# An antibody Fv against a DUF2577 protein

The site on this Oscillospiraceae DUF2577 domain-containing protein posed a problem of mixed chemistry. Its strands and loops presented aliphatic and aromatic side chains among acidic and basic ones, so an antibody had to cover nonpolar surface without leaving nearby charges and backbone groups short of partners.

Target sequence: MSRWAVEMAEALRGDGSGGADGSWRFATVNTASPLTIKAHDQVISKYLYKSASLSLQAGDEVLVYETGVAFYIIAKVVPV

Starting Fv: VH: QVQLQQSDAELVKPGASVKISCKASGYTFTSDYMHWAKQKPEQGLEWIGYINPGNGRTKYNEKFKGKATLTADKSSSTAYMQLNSLTSEDSAVYFCKRFRDDHWGQGTTLTVSS VL: DIQMTQSPASLSVSVGETVTITCRASENIYGRLAWYQQKQGKSPQLLVYAASKLDDGVPSRFSGSGSGTQYSLKINSLQSEDFGSYYCQHNRNTPPTFGGGTRLEIK

A model of the two together, with the target as the first chain:
Amino acid sequence: MSRWAVEMAEALRGDGSGGADGSWRFATVNTASPLTIKAHDQVISKYLYKSASLSLQAGDEVLVYETGVAFYIIAKVVPV
Amino acid sequence: QVQLQQSDAELVKPGASVKISCKASGYTFTSDYMHWAKQKPEQGLEWIGYINPGNGRTKYNEKFKGKATLTADKSSSTAYMQLNSLTSEDSAVYFCKRFRDDHWGQGTTLTVSS
Amino acid sequence: DIQMTQSPASLSVSVGETVTITCRASENIYGRLAWYQQKQGKSPQLLVYAASKLDDGVPSRFSGSGSGTQYSLKINSLQSEDFGSYYCQHNRNTPPTFGGGTRLEIK
């Protein structure tokens, strides 16, 4: 099992009080290298994690799971 | 720009309760988690818990369950920590800290003295 | 809970020397470690996050390293403004515990 999958599974498990304590939100990739994302009016540059195979470019829309200790970039979202 | 302004130092008697405030400015208060930490000179830093001001959800260090209660007031952009049943072991400096970056409150010194 | 064992507890050194402070985690934290500097009477300040990434404005004489359960903060060519206390903290999960701290004093 990949390190990212283990980390994601642990984050979603929460503390057993009826679910995970994090929040889902959309964000836009602000810069790709170094990786930063923008949510609302704020740039996020620290505590970001993604799948190693996920390739991101500035302007990409991403689904993010935020906890009190990390931002997990789950997927790139595109219109179909 | 981002500022976390904590309430003034408190001198209280054992058995009392205290409510420490952390007023946030320079960002959208409900958009980021707020952490709280305790620091005693001989014991260093201890993490107390965090709150999501957007939905009021909290998570506590087990050592502080029943001792500390974290709340947030969206209308005043202020996070609060209440400490109950104070003893001399609660004498410390308490900090609030925004999660996503390195912004800390200035610290609130609590002295519990008989 | 993940325990962070920080060493040494205190260290007395001269300006210009190189210092290494270590933290051991009780289980793998996958590089999810920060280092803080705290001057007396002040709030902690972030030096390093993600084990090895320097925060903006941190002098390059600071460096972080490590993986798994063992991590280090190195200060090359120590300056007089570097004295104070240093803490590691993991953010692998909750509680994100701190190390016991290292007091760095100038000889």
């Amino acid at each position: 099992m990949s390190r990212w999958a283990v980390e994601m599974a642990e984050a979603l498990r929460g503390d057993g009080s009826g679910g995970a304590d994090g929040s889902w939100r959309f964000a836009t990739v602000n810069t790709a290298s170094p990786l930063t994302i923008k949510a609302h009016d704020q740039v996020i540059s620290k505590y970001l994690y993604k799948s190693a195979s996920l390739s991101l470019q500035a302007g990409d829309e991403v689904l993010v799971y935020e906890t009190g200790v990390a931002f997990y970039i789950i997927a790139k979202v595109v219109p179909v | 720009q981002v500022q976390l302004q904590q309430s003034d130092a408190e001198l209280v008697k054992p058995g009392a309760s205290v409510k420490i405030s952390c007023k946030a400015s320079g960002y959208t208060f409900t958009s980021d988690y707020m952490h709280w930490a305790k620091q005693k000179p001989e014991q260093g830093l201890e993490w107390i818990g965090y709150i999501n001001p957007g939905n009021g959800r909290t998570k506590y260090n087990e050592k502080f369950k029943g001792k500390a209660t974290l709340t947030a007031d969206k209308s005043s952009s202020t996070a609060y920590m209440q400490l109950n049943s104070l003893t001399s072991e609660d004498s410390a400096v308490y900090f609030c800290k925004r999660f996503r970056d390195d912004h800390w409150g200035q610290g609130t010194t609590l002295t519990v003295s008989s | 809970d993940i325990q962070m064992t920080q060493s040494p507890a205190s260290l007395s050194v001269s300006v210009g020397e190189t210092v290494t402070i270590t933290c051991r985690a009780s289980e793998n934290i996958y590089g999810r470690l920060a280092w803080y500097q705290q001057k007396q009477g002040k709030s902690p300040q972030l030096l390093v996050y993600a084990a090895s990434k320097l925060d903006d404005g941190v002098p390059s004489r600071f460096s972080g390293s490590g993986s798994g359960t063992q991590y280090s903060l190195k200060i090359n060519s120590l300056q007089s403004e570097d004295f104070g206390s240093y803490y590691c903290q993991h953010n692998r999960n909750t509680p994100p515990t701190f190390g016991g701290g290292t007091r760095l004093e100038i000889k």

Numbering is sequential along each chain. Antibody residues are marked VH or VL, and unmarked residues belong to the target. All structures and binding effects here were computed, and only experiments could confirm them. Each variant was built on, and compared with, the best design up to that point, called the parent.

## CDR-L3 and the aromatic contacts

VL N93S was predicted to leave binding about unchanged. Asparagine and serine at this CDR-L3 position both only grazed V69, so there was little to gain or lose. A hydrogen bond from VH N52 to S23 disappeared without evident cost.

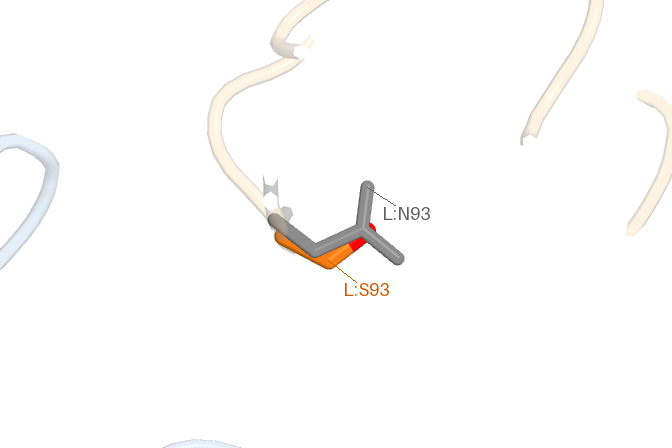
VL N93S, with no target residue near enough to draw; close-ups show the old side chain in gray, the new one in orange and target residues in blue. Only one of the repeated predictions is pictured each time, with dashes for its possible hydrogen bonds; the text counts only contacts that most of the models share.

Together, VH Y33G and VL Y49R were predicted to weaken binding greatly. In CDR-H1, VH Y33 had rested against E66, T67 and G68 and hydrogen-bonded to the D21 backbone, while framework residue VL Y49 had lain against K46. The variant could not be docked reliably, so its contacts were unknown. Glycine removed a whole ring and arginine risked repelling K46; either could have been responsible.

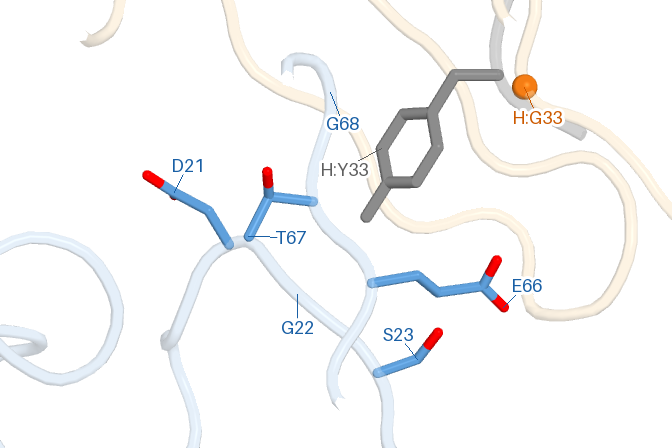
VH Y33G with target D21, S23, E66, T67 and G68.

## CDR-H3 position 100 and the V69 contact

The substitution VH R100I was predicted to strengthen binding, and it was carried forward. Arginine had hydrogen-bonded to Q42 while lying against I44 and F71. Isoleucine gave up the bond but touched all three, probably suiting this largely nonpolar patch better than a charged group did. Elsewhere, VH T28 gained a hydrogen bond to D41, and VH D32 no longer sat close to the like charge of E66.

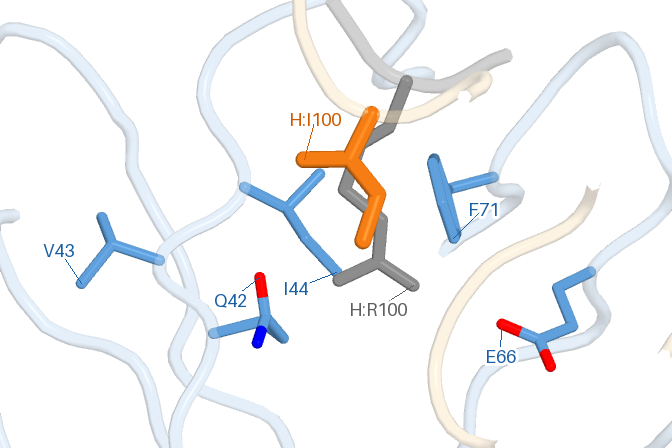
VH R100I with target Q42, I44, E66 and F71.

Pairing VH I100L with VL P96A made no appreciable difference to predicted binding. Leucine kept I44 and F71 but lost Q42, and alanine in CDR-L3 hardly reached V69, which proline had covered. A new salt bridge from VH D101 to K46 may have helped offset losses that included the VL N91 hydrogen bond to the V69 backbone.

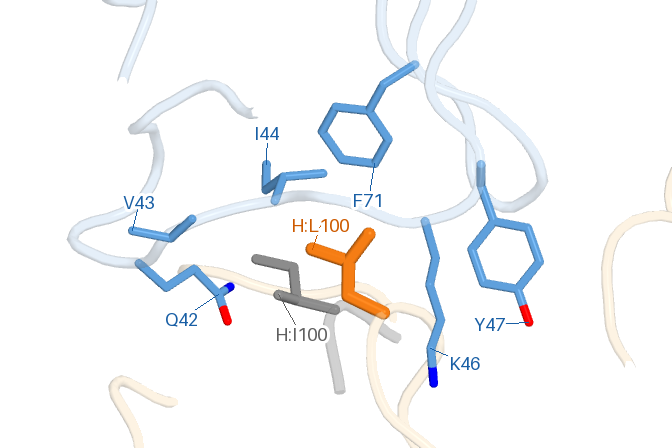
VH I100L with target Q42, I44, K46, Y47 and F71.

Predicted binding also held level with VH T58I and VL P96V. Neither residue at VH 58, in CDR-H2, engaged the target consistently. Valine, like alanine, loosened the contact with V69, and the VL N91 backbone bond was again lost. VH D102 picked up K46 and Y47, perhaps compensating.

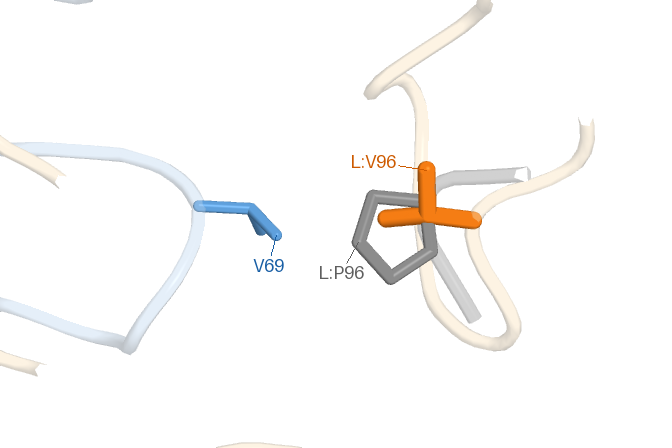
VL P96V with target V69.

## The CDR-H1 and light-chain edges

VH S31T was predicted to have little effect on binding. Serine had skimmed R25, H40, D41 and Q42, whereas threonine, with its extra methyl group, settled against H40. That small gain at the rim was apparently not enough to matter in this parent.

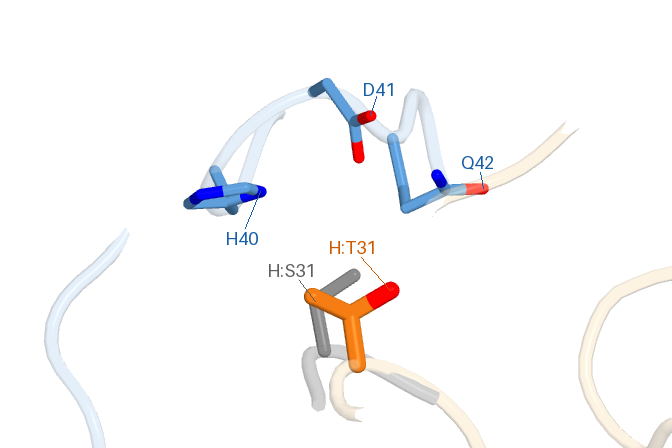
VH S31T with target H40, D41 and Q42.

The combination of VH I100L and VL Y30E left predicted binding much as it was. This time leucine retained Q42 as well as I44 and F71. In CDR-L1, the glutamate kept tyrosine's contact with R3 and added a salt bridge, but it also approached the negative E7. Attraction and repulsion may have cancelled.

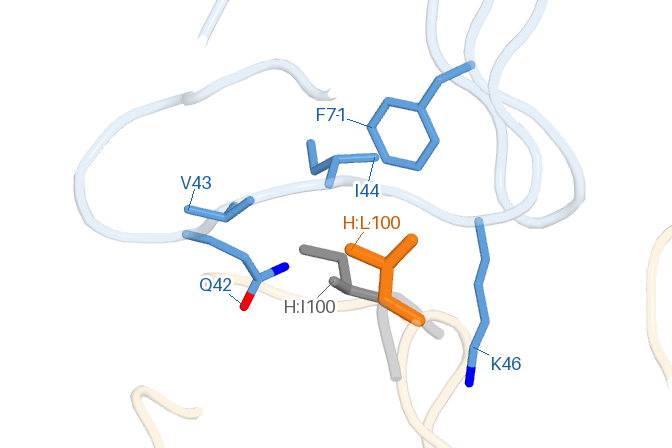
VH I100L with target Q42, I44, K46 and F71.

VL N93S, now on the parent carrying VH R100I, was again neutral for predicted binding. The faint contact with V69 faded altogether, consistent with a side chain that contributed little.

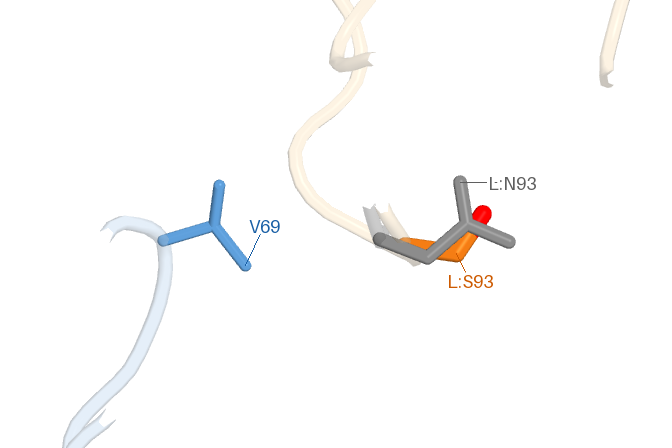
VL N93S with target V69.

## Around the T67–V69 loop

VH Y33H with VH Y50T was predicted to weaken binding. Histidine kept G68 but lost the tyrosine's contacts with E66 and T67. In CDR-H2, VH Y50 had covered G68 and hydrogen-bonded to its backbone and to D21; threonine did none of this. Glycine leaves backbone exposed for a flat ring to lie on, so shrinking both residues probably uncovered the loop, though their shares of the loss were not separated.

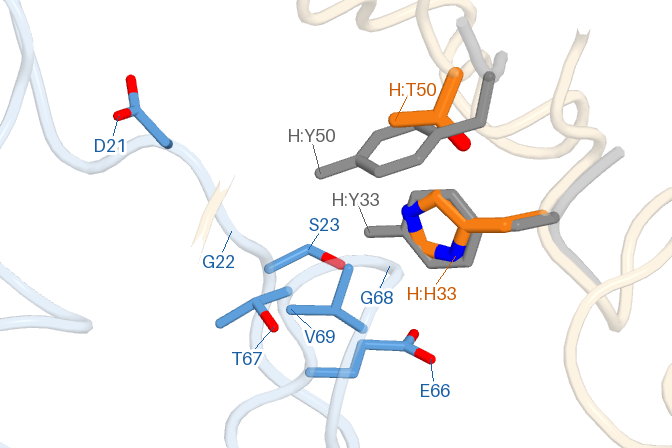
VH Y33H and VH Y50T with target D21, E66, T67, G68 and V69.

For VH Y33F with VH I100Y, the prediction was essentially unchanged binding. Phenylalanine preserved the contacts with E66, T67 and G68, suggesting that the ring mattered more than its hydroxyl. Tyrosine at VH 100 kept isoleucine's partners, extended to K46 and Y47, and hydrogen-bonded to the S45 and K46 backbone. Meanwhile, bonds from VH T28 to D41 and VH R98 to Q42 were lost, so the wider reach may have been only a trade.

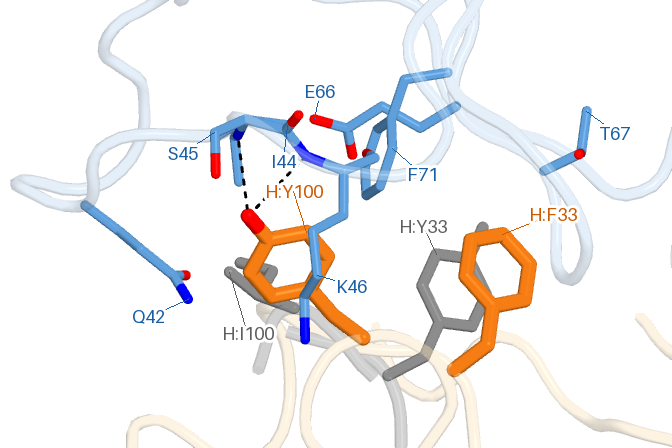
VH I100Y and VH Y33F with target Q42, I44, S45, K46, E66, T67 and F71.

VH Y50F and VH F99L were together predicted to strengthen binding, and both entered the parent. Phenylalanine at VH 50 gave up the tyrosine's hydrogen bonds but lay across T67 as well as G68. Leucine in CDR-H3 released A70 while holding Y47, G68, V69 and F71, and VH Y33 gained a hydrogen bond to E66. The two nonpolar side chains may have seated the loop better, but neither was tested alone.

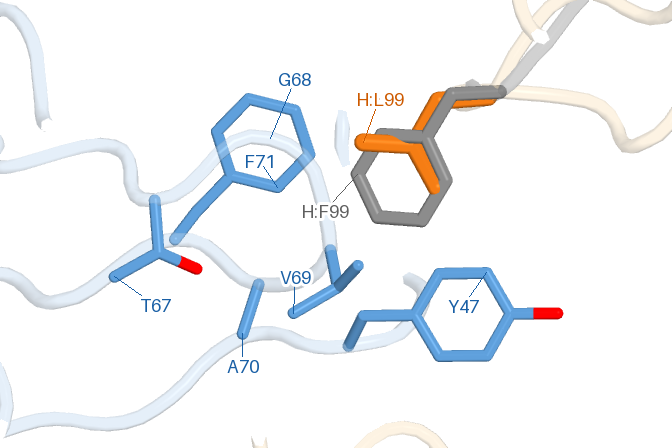
VH F99L with target Y47, T67, G68, V69, A70 and F71.

## The K46–Y47 loop and CDR-H2

No real change in binding was predicted for VH R57S with VH D102E. The CDR-H2 arginine had only brushed S23, and serine made no lasting contact. At the end of CDR-H3, glutamate kept aspartate's hydrogen bond and packing with Y47 but lost the salt bridge to K46, which therefore appeared dispensable here.

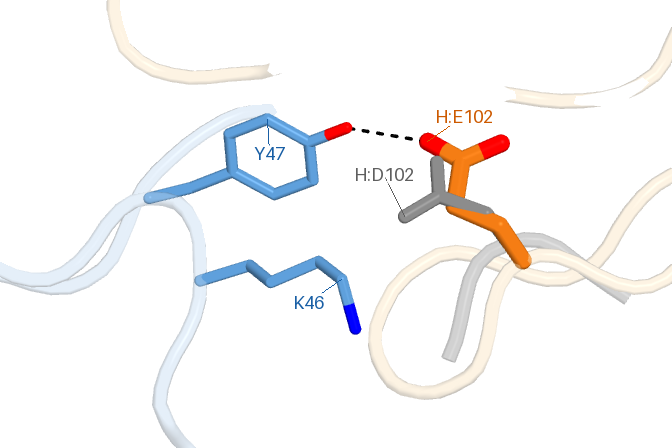
VH D102E with target K46 and Y47.

VH R57I combined with VL Y49K was predicted to weaken binding. Isoleucine, like serine, stayed clear of the target. Lysine at VL 49 lost the tyrosine's contact with Y47 and remained against K46, itself positively charged. Since losing VH R57 had been tolerated before, the lysine was the likelier cause, in keeping with the earlier variant containing VL Y49R.

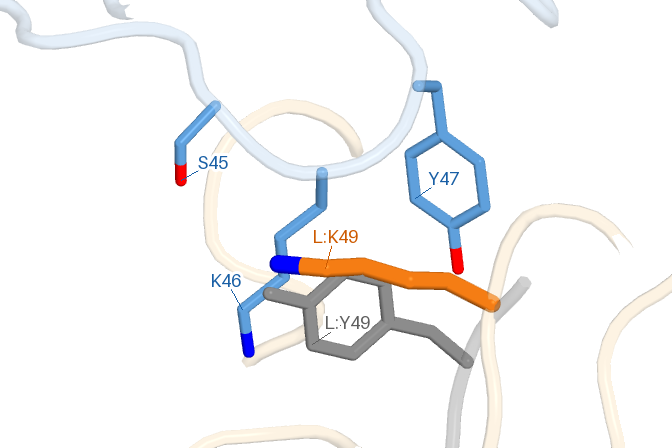
VL Y49K with target S45, K46 and Y47.

## The Q42 region and CDR-H3

VH S31T with VH R98E was predicted to strengthen binding, and this variant became the parent. Threonine kept serine's hydrogen bonds, to Q42 and through its backbone to R25, and added contact with H40. In CDR-H3, arginine's bond to Q42 was lost, and glutamate found no regular partner. Elsewhere, VH R57 bonded to the D21 backbone and VL N91 regained Y47. VH S31T alone had been neutral in an earlier parent, hinting at a role for the charge reversal, but the contacts did not clearly explain the gain.

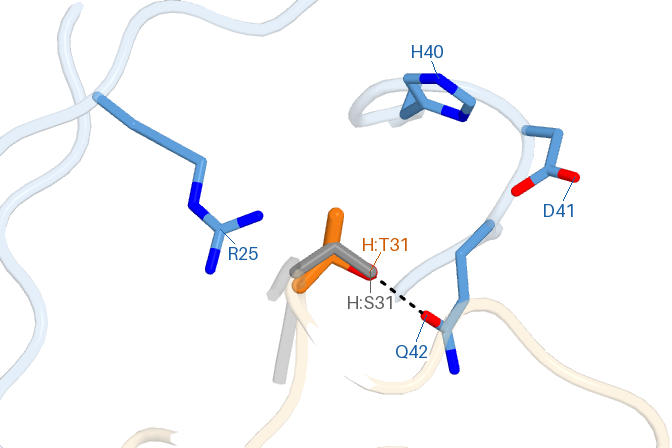
VH S31T with target R25, H40, D41 and Q42.

A large weakening of binding was predicted for VH D32Y with VH L99D. The CDR-H1 aspartate had hardly met Q42, whereas tyrosine lay against Q42 and I44 and hydrogen-bonded to the A39 backbone. Aspartate at VH 99 lost Y47 and V69 and only skimmed G68 and F71, while VH I100 came away from I44 and F71. A carboxylate in this nonpolar patch was probably costly to desolvate, although the new tyrosine may also have displaced VH I100.

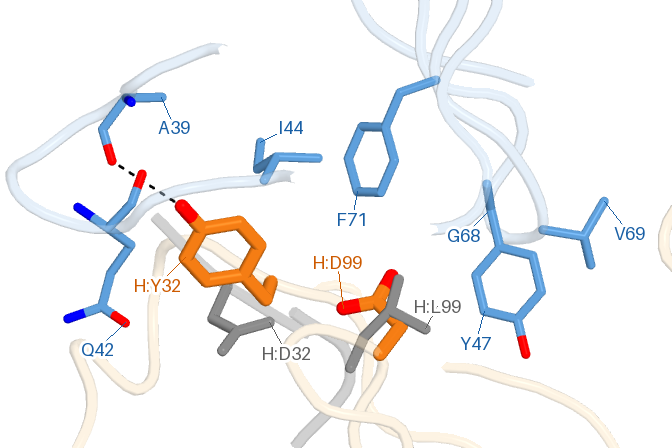
VH L99D and VH D32Y with target A39, Q42, I44, Y47, G68, V69 and F71.

## What the site favored

The best design carried VH S31T, Y50F, R98E, F99L and R100I, with VL unchanged. It was predicted to bind much more strongly than the starting Fv, and its interface was modelled with confidence.

Final Fv: VH: QVQLQQSDAELVKPGASVKISCKASGYTFTTDYMHWAKQKPEQGLEWIGFINPGNGRTKYNEKFKGKATLTADKSSSTAYMQLNSLTSEDSAVYFCKELIDDHWGQGTTLTVSS VL: DIQMTQSPASLSVSVGETVTITCRASENIYGRLAWYQQKQGKSPQLLVYAASKLDDGVPSRFSGSGSGTQYSLKINSLQSEDFGSYYCQHNRNTPPTFGGGTRLEIK

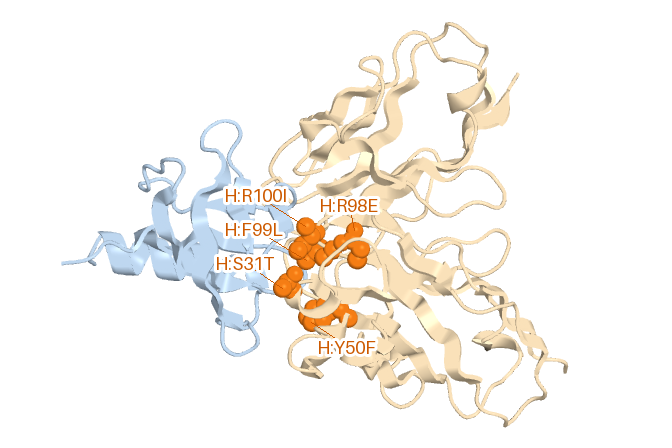
The final complex, with the target in pale blue, the Fv in pale orange and side chains that differ from the start as orange spheres.

The predictions favored a nonpolar CDR-H3 center: leucine at VH 99 against Y47, G68, V69 and F71, and isoleucine at VH 100 against Q42, I44 and F71, with leucine or tyrosine tolerated there in paired substitutions. They also favored six-membered aromatic rings at VH 33 and VH 50 over the E66–G68 stretch, where hydroxyls seemed optional, and tyrosine at VL 49 beside K46 and Y47.

Polar contacts surrounded this core in the final model, including VH T31 with R25 and Q42, VH H35 with the G68 backbone, and salt bridges from VH K59 to D21 and VL D55 to K46. Extra rim contacts alone seldom improved predicted binding, and VL 93 and VL 96 tolerated the changes tried. On evidence drawn mostly from paired substitutions, the predictions argued against charge at VH 99 or VH 100, smaller residues at VH 33 and VH 50, and a positive side chain at VL 49 facing K46.